# Nanobody designs against a Corynebacterium Lsr2 family protein

The target is an Lsr2 family protein from Corynebacterium.

Target sequence: MARRYVPQIFDDLDGTELTESDATEIHFSVDGTAYMLEVSEDNARKFHEALEPFISSATKESGRGRRRSSYRNNVSSEATKARNRAIRKWANENGYHVAPRGQIKKEIIEAYDRAHPVNKDS

Starting nanobody, numbered sequentially along the chain: EVQLVESGGGLVQPGGSLRLSCTASGMIPSHNIMGWYRQAPGNQRELAATINSGGFATYADSVKGRFTISRDKNTVYLQMNSLKPEDTAVYYCHLGFRDYYGEYVPYWGQGTQVTVSS

Here is the predicted structure of the unmutated complex.
Amino acid sequence: MARRYVPQIFDDLDGTELTESDATEIHFSVDGTAYMLEVSEDNARKFHEALEPFISSATKESGRGRRRSSYRNNVSSEATKARNRAIRKWANENGYHVAPRGQIKKEIIEAYDRAHPVNKDS
Amino acid sequence: EVQLVESGGGLVQPGGSLRLSCTASGMIPSHNIMGWYRQAPGNQRELAATINSGGFATYADSVKGRFTISRDKNTVYLQMNSLKPEDTAVYYCHLGFRDYYGEYVPYWGQGTQVTVSS
């Protein structure tokens, strides 16, 4: 039988409890620093409305061929972020409770590593 | 341990004003949300107003324009003007923040009674 969990979700701006259907993730960067919010659809709308005066005056940067010259991460930082995303994804698929941010519990990291043993390949 | 101490409730005539205060003590992260929820007899607890560490305030529609939330570090204030009988409730101070694992941890005060009656 597949295992699942039902997380309690709380809005990052006002602390109210959200349903999964009302919860929305916002990912954004300010001057090279990445942020994440989990908020209600109403608060997501407020976020976008607050940014509209700046966006309407800004030049949208092209995505193809764009370099991240103003965004500095070393290779180990990117690898760590990718690993944490993989662990969270796997954990949610395998019945573990993992929040979308914060420290991943050691027990979950160990369970992931047991299921994904390191091998040597090119 | 986190503790919340509320004050400022009482009995007031319709159209009157009250100011609630709540001081949080203990190990409190700098990124947090403070505010007030209220519960009338027979009803569910509902948000009245919240304010985060950055000053972003949220109000229930029923209190907009009459209530003002503000904070000074770990003390939150609710100025309640033009009070109506439907504002009669127990008002609970709220403090919430994300723990080390990213889970939201809410804390509640003991509640202070606000009664609006002629």

All structures and binding effects described here are predicted by computation, not measured in a laboratory.

## CDR3 tyrosines and the target's L13–D14 patch

The first design, I33→V/Y100→D, is predicted to leave the complex about as stable as before. In CDR1, I33 rests against target L13 and D14, while the shorter valine reaches only D14. In CDR3, aspartate loses Y100's packing and backbone hydrogen bond with target Q103. New hydrogen bonds from binder Y37 and T50 to the target backbone may offset these and other losses. The starting nanobody remains the running best.

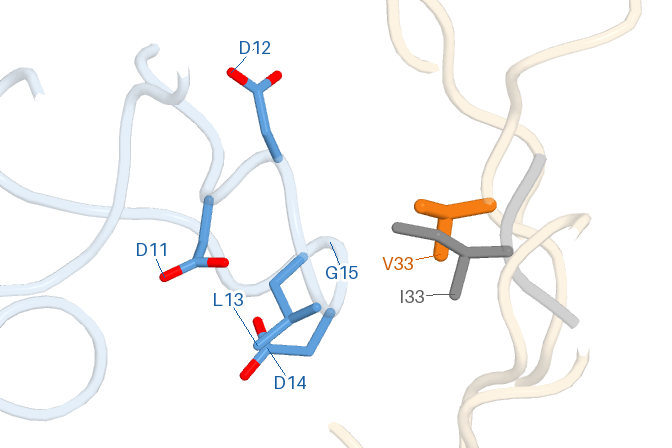
I33→V near target L13 and D14, with the old side chain gray, the new one orange and target residues blue. In every panel, a dashed line is a polar contact in that particular model; some don't hold up in repeat predictions, and the text doesn't count them.

Y101→D/Y104→R is predicted to destabilize the complex. Of these CDR3 tyrosines, Y101 lies against target Q103 and K105, and Y104 against target F10 and G15. The variant cannot be placed reliably, but trading two broad rings for charged groups plausibly costs packing.

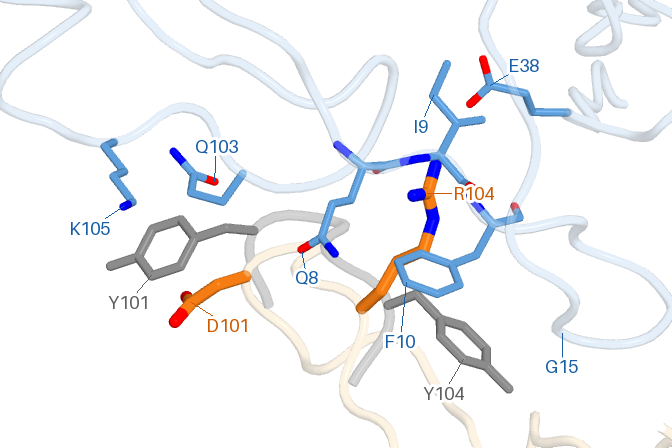
Y101→D/Y104→R laid onto the earlier pose, near target F10, G15, Q103 and K105.

With N52→E/Y101→V/Y104→S, the predicted destabilization is large, and the binding mode is uncertain. Both rings give way to small side chains, and CDR2's N52, which only grazes target L13, gains a negative charge near an acidic loop. Any of these could contribute.

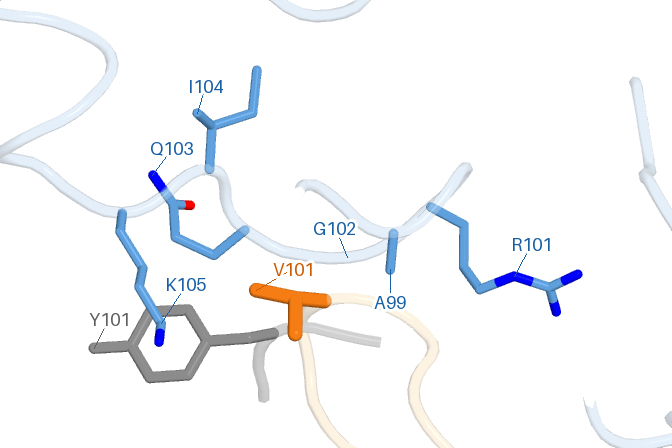
Y101→V laid onto the earlier pose, near target Q103 and K105.

T50→D/Y101→N/Y104→V is also predicted to destabilize the complex strongly. No dependable pose emerges. Besides the loss of both rings, aspartate may be repelled by target D14, which T50 of CDR2 lightly contacts.

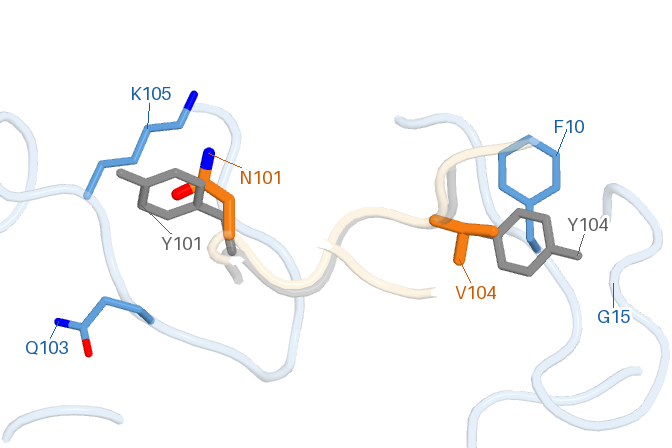
Y101→N/Y104→V laid onto the earlier pose, near target F10, G15, Q103 and K105.

On its own, I33→R is predicted to destabilize the complex. Arginine might seem a good partner for target D14, but the model finds no convincing arrangement. The compact, nonpolar isoleucine probably fits against L13 and D14 better than a long, charged chain.

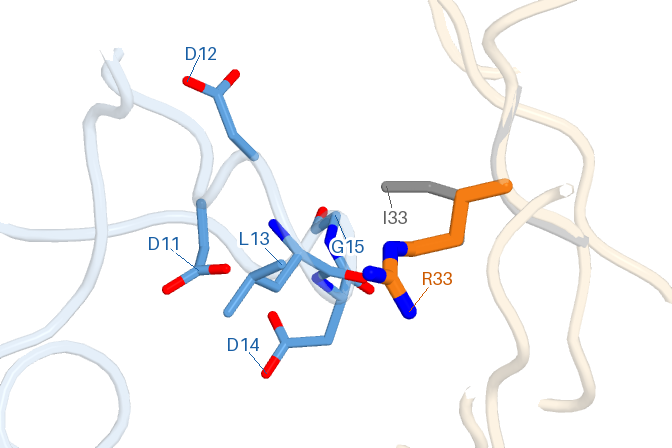
I33→R laid onto the earlier pose, near target L13 and D14.

A large destabilization is predicted for T50→A/Y104→R. Alanine removes binder T50's hydroxyl near target D14, and arginine replaces the ring on target F10. With the pose unresolved, their effects cannot be separated.

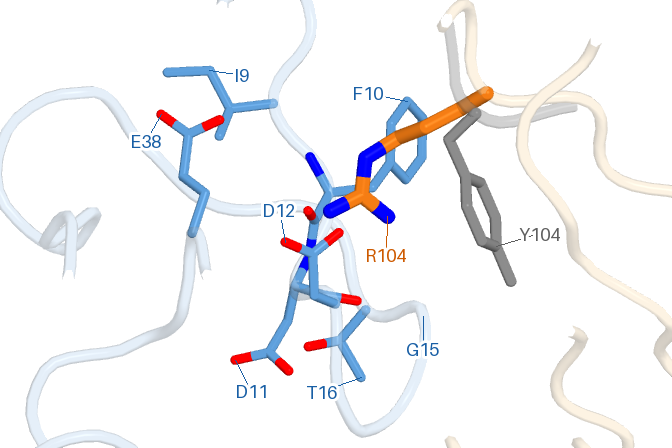
Y104→R laid onto the earlier pose, near target F10, D12 and G15.

Y101→F/Y104→R is predicted to make the complex less stable, again without a reliable pose. Phenylalanine preserves the ring that faces target Q103 and K105, so suspicion falls on the arginine, although that substitution is never tested alone.

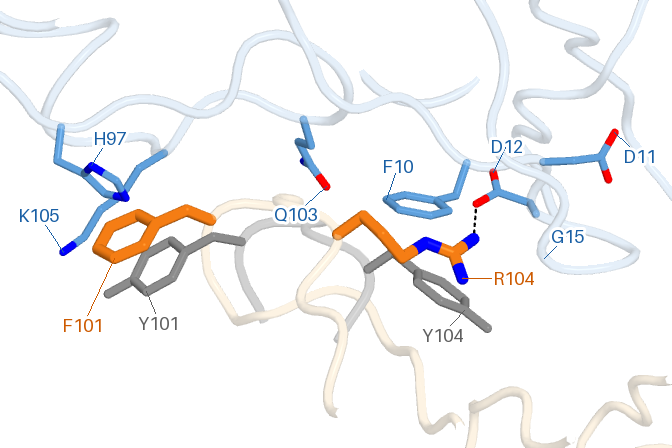
Y101→F/Y104→R near target F10, G15, Q103 and K105.

## CDR3 between target D12 and K105

R98→I is predicted to destabilize the complex sharply. Binder R98 forms a salt bridge with target D12 and a hydrogen bond to the backbone of target F10. Isoleucine can do neither, and its placement is uncertain. These interactions apparently outweigh any repulsion from nearby target R101.

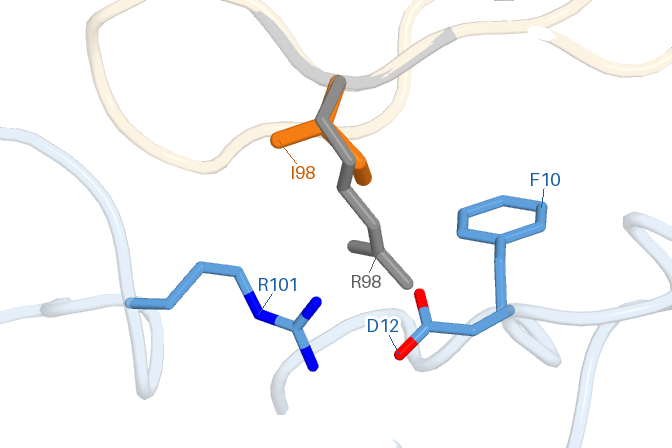
R98→I laid onto the earlier pose, near target F10, D12 and R101.

For G102→D, the prediction is a less stable complex. This CDR3 glycine just brushes target A99, R101 and G102. The variant has no well-defined pose, but a side chain here may crowd the target or restrict a turn that needs glycine's flexibility.

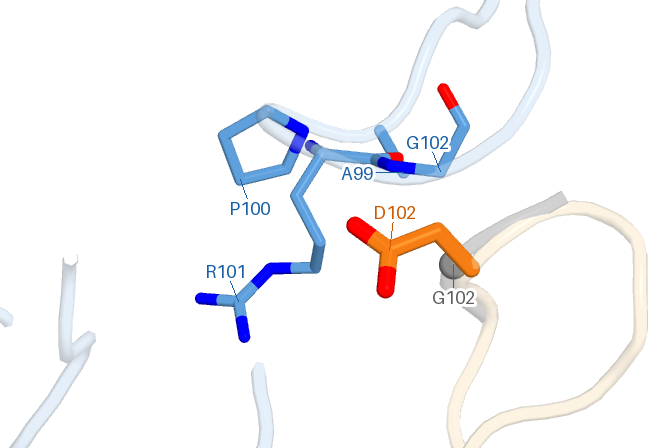
Binder G102→D laid onto the earlier pose, near target A99, P100, R101 and G102.

Y101→R is likewise predicted to destabilize the complex, leaving the docking in doubt. It removes the ring lying on target Q103 and K105 and may bring a positive charge close to that lysine. The starting nanobody is still the running best.

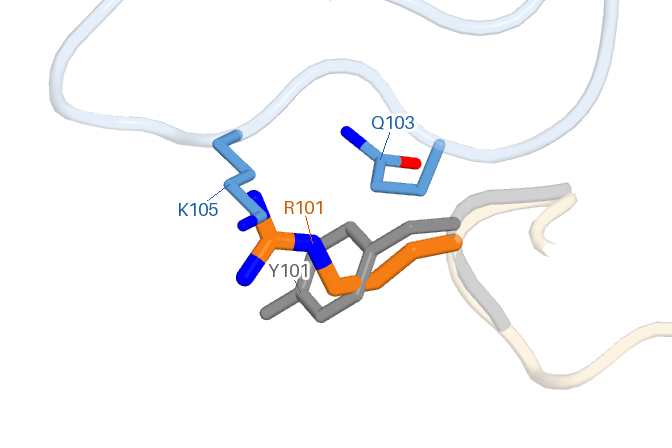
Binder Y101→R laid onto the earlier pose, near target Q103 and K105.

## Around target F10

G96→F is predicted to stabilize the complex and becomes the running best. The glycine at the base of CDR3 has no lasting target contact, whereas phenylalanine settles against target F10 and G15, probably filling unused space. Binder Y104 also gains a hydrogen bond to target D12. The gain comes even though binder R98 loses its hydrogen bond to target F10 and binder Y100 lets go of target Q103.

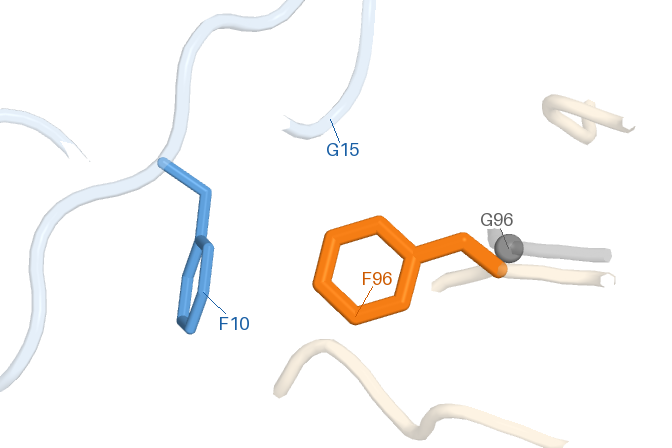
G96→F near target F10 and G15.

Adding E103→Q/Y104→W is predicted to stabilize the complex further, and both substitutions are carried forward. The pose shifts. Binder E103 has no steady partner in the G96→F design, and glutamine only skims target K89 and N92. Tryptophan keeps the packing on target F10 and replaces tyrosine's hydrogen bond to target D12 with packing. The larger ring is a plausible cause, though removing the glutamate's charge may matter too.

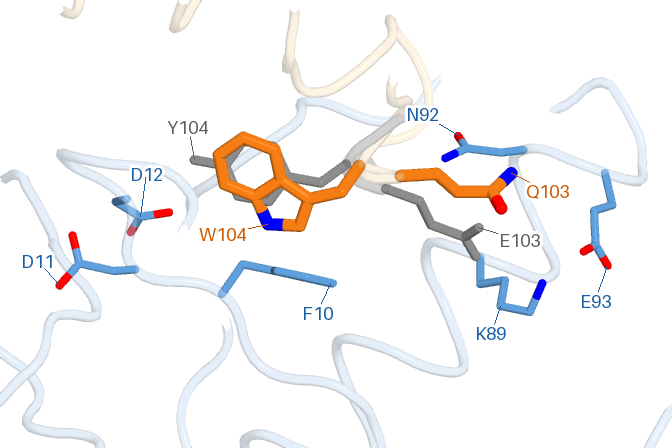
E103→Q/Y104→W near target F10, D12, K89 and N92, with the old binder laid onto the new pose.

## CDR1, CDR2 and the flanks of CDR3

Against this running best, H31→N/I33→V/P106→Q is predicted to destabilize the complex. The binder shifts, and Q106 at the end of CDR3 reaches target F10, which proline does not. CDR1 position 31 stays clear of the target. Valine again loses target L13, a possible cost, although the first design tolerates that loss in a different setting.

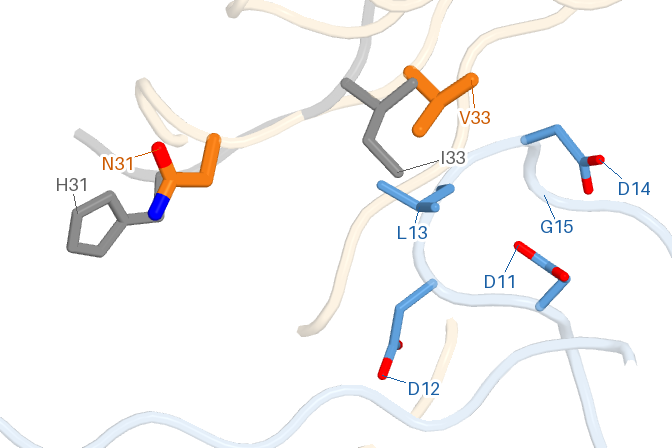
H31→N/I33→V, with target L13 and D14 among the residues drawn.

T58→I brings a large predicted destabilization. Both side chains at this CDR2 position pack against target D14, but isoleucine is bulkier and has no hydroxyl to offer the carboxylate. The pose moves and binder I33 loses target L13. A new hydrogen bond from binder N52 to the L13 backbone and packing of binder F56 on D14 evidently do not compensate.

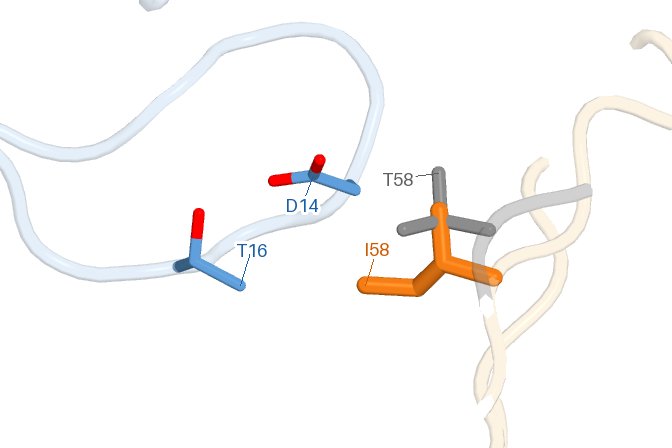
T58→I near target D14 and T16.

T50→R/R98→Q/D99→E is predicted to leave the complex far less stable, with no trustworthy pose. Glutamine cannot keep R98's salt bridge to target D12, consistent with the R98→I result. The longer side chains at binder positions 50 and 99, which previously just touch target D14 and P100 respectively, may add crowding.

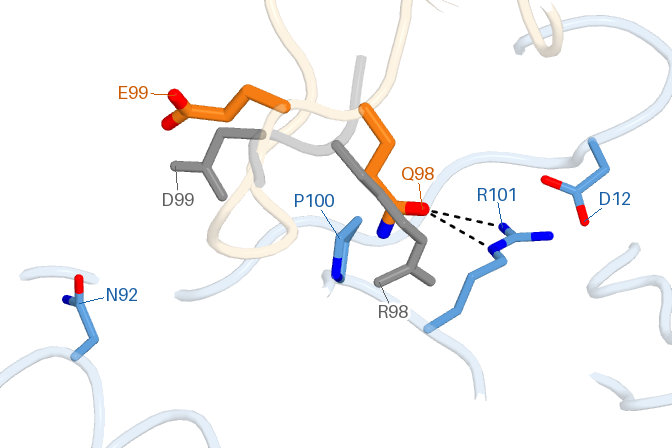
R98→Q/D99→E near target D12, P100 and R101.

The prediction for T50→R/N52→L/F96→Q is also strong destabilization. Glutamine removes the ring on target F10 and G15, while the CDR2 substitutions alter light contacts with target D14 and L13. The pose is unresolved, so losing the ring is only a likely contributor.

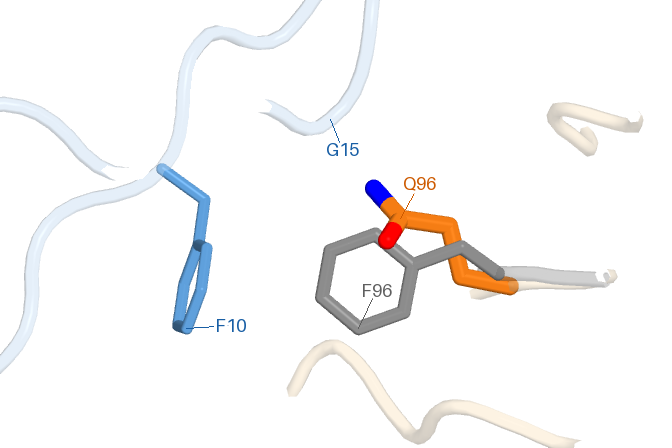
F96→Q laid onto the earlier pose, near target F10 and G15.

H31→N/A57→I/P106→Q is predicted to stabilize the complex and becomes the running best. The pose shifts, yet none of these positions holds a steady target contact before or after, so contacts do not explain the gain. Compared with H31→N/I33→V/P106→Q, this design keeps I33 and adds I57 in CDR2, and either difference could matter.

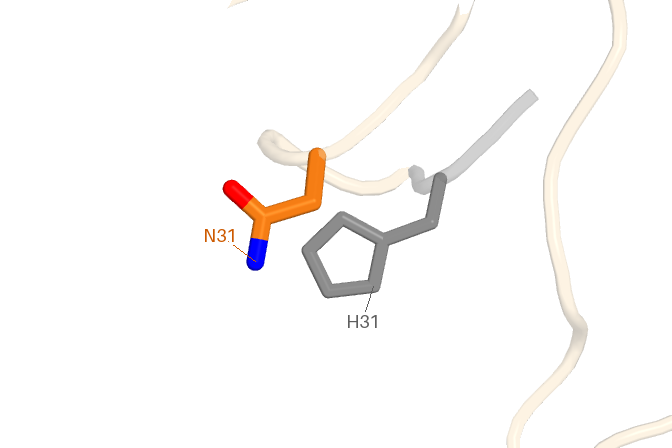
H31→N, with no target residue close enough to be drawn.

## The overall best design

The best design carries H31→N/A57→I/G96→F/E103→Q/Y104→W/P106→Q. It is predicted to form a much more stable complex than the starting nanobody, with moderate confidence in the modelled interface.

Final sequence: EVQLVESGGGLVQPGGSLRLSCTASGMIPSNNIMGWYRQAPGNQRELAATINSGGFITYADSVKGRFTISRDKNTVYLQMNSLKPEDTAVYYCHLFFRDYYGQWVQYWGQGTQVTVSS

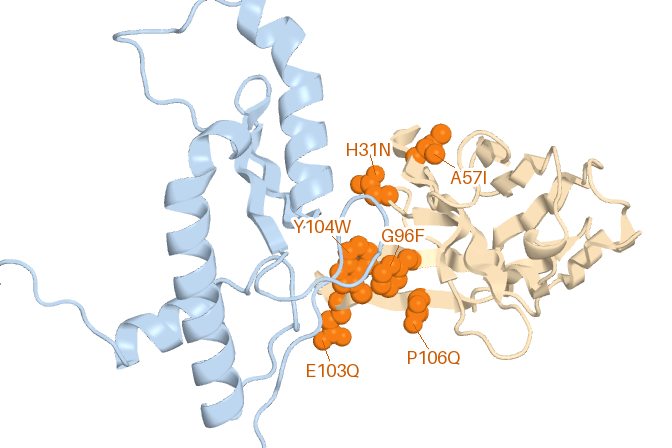
The whole final complex, with the target pale blue, the binder pale orange and side chains that differ from the start as orange spheres.

## What this target wants

The predictions favor a binder that grips the target loop from F10 to G15. Aromatic rings suit target F10: binder F96 covers it along with G15, and W104 along with D12. Binder R98 supplies the positive charge for target D12. At the L13–D14 patch, the favored side chains are a compact hydrophobe at binder position 33 and a small hydroxyl-bearing one at 58, where threonine hydrogen-bonds to D14 in the final model. Binder F56 adds packing on target L13 and on N43 in a helix.

The predictions argue against removing R98, or introducing arginine at binder position 33 or 101, isoleucine at 58 or aspartate at 102. Designs that give up the ring at 96 or 104, or replace T50, also fare worse, though always with other substitutions present, so those warnings are less certain.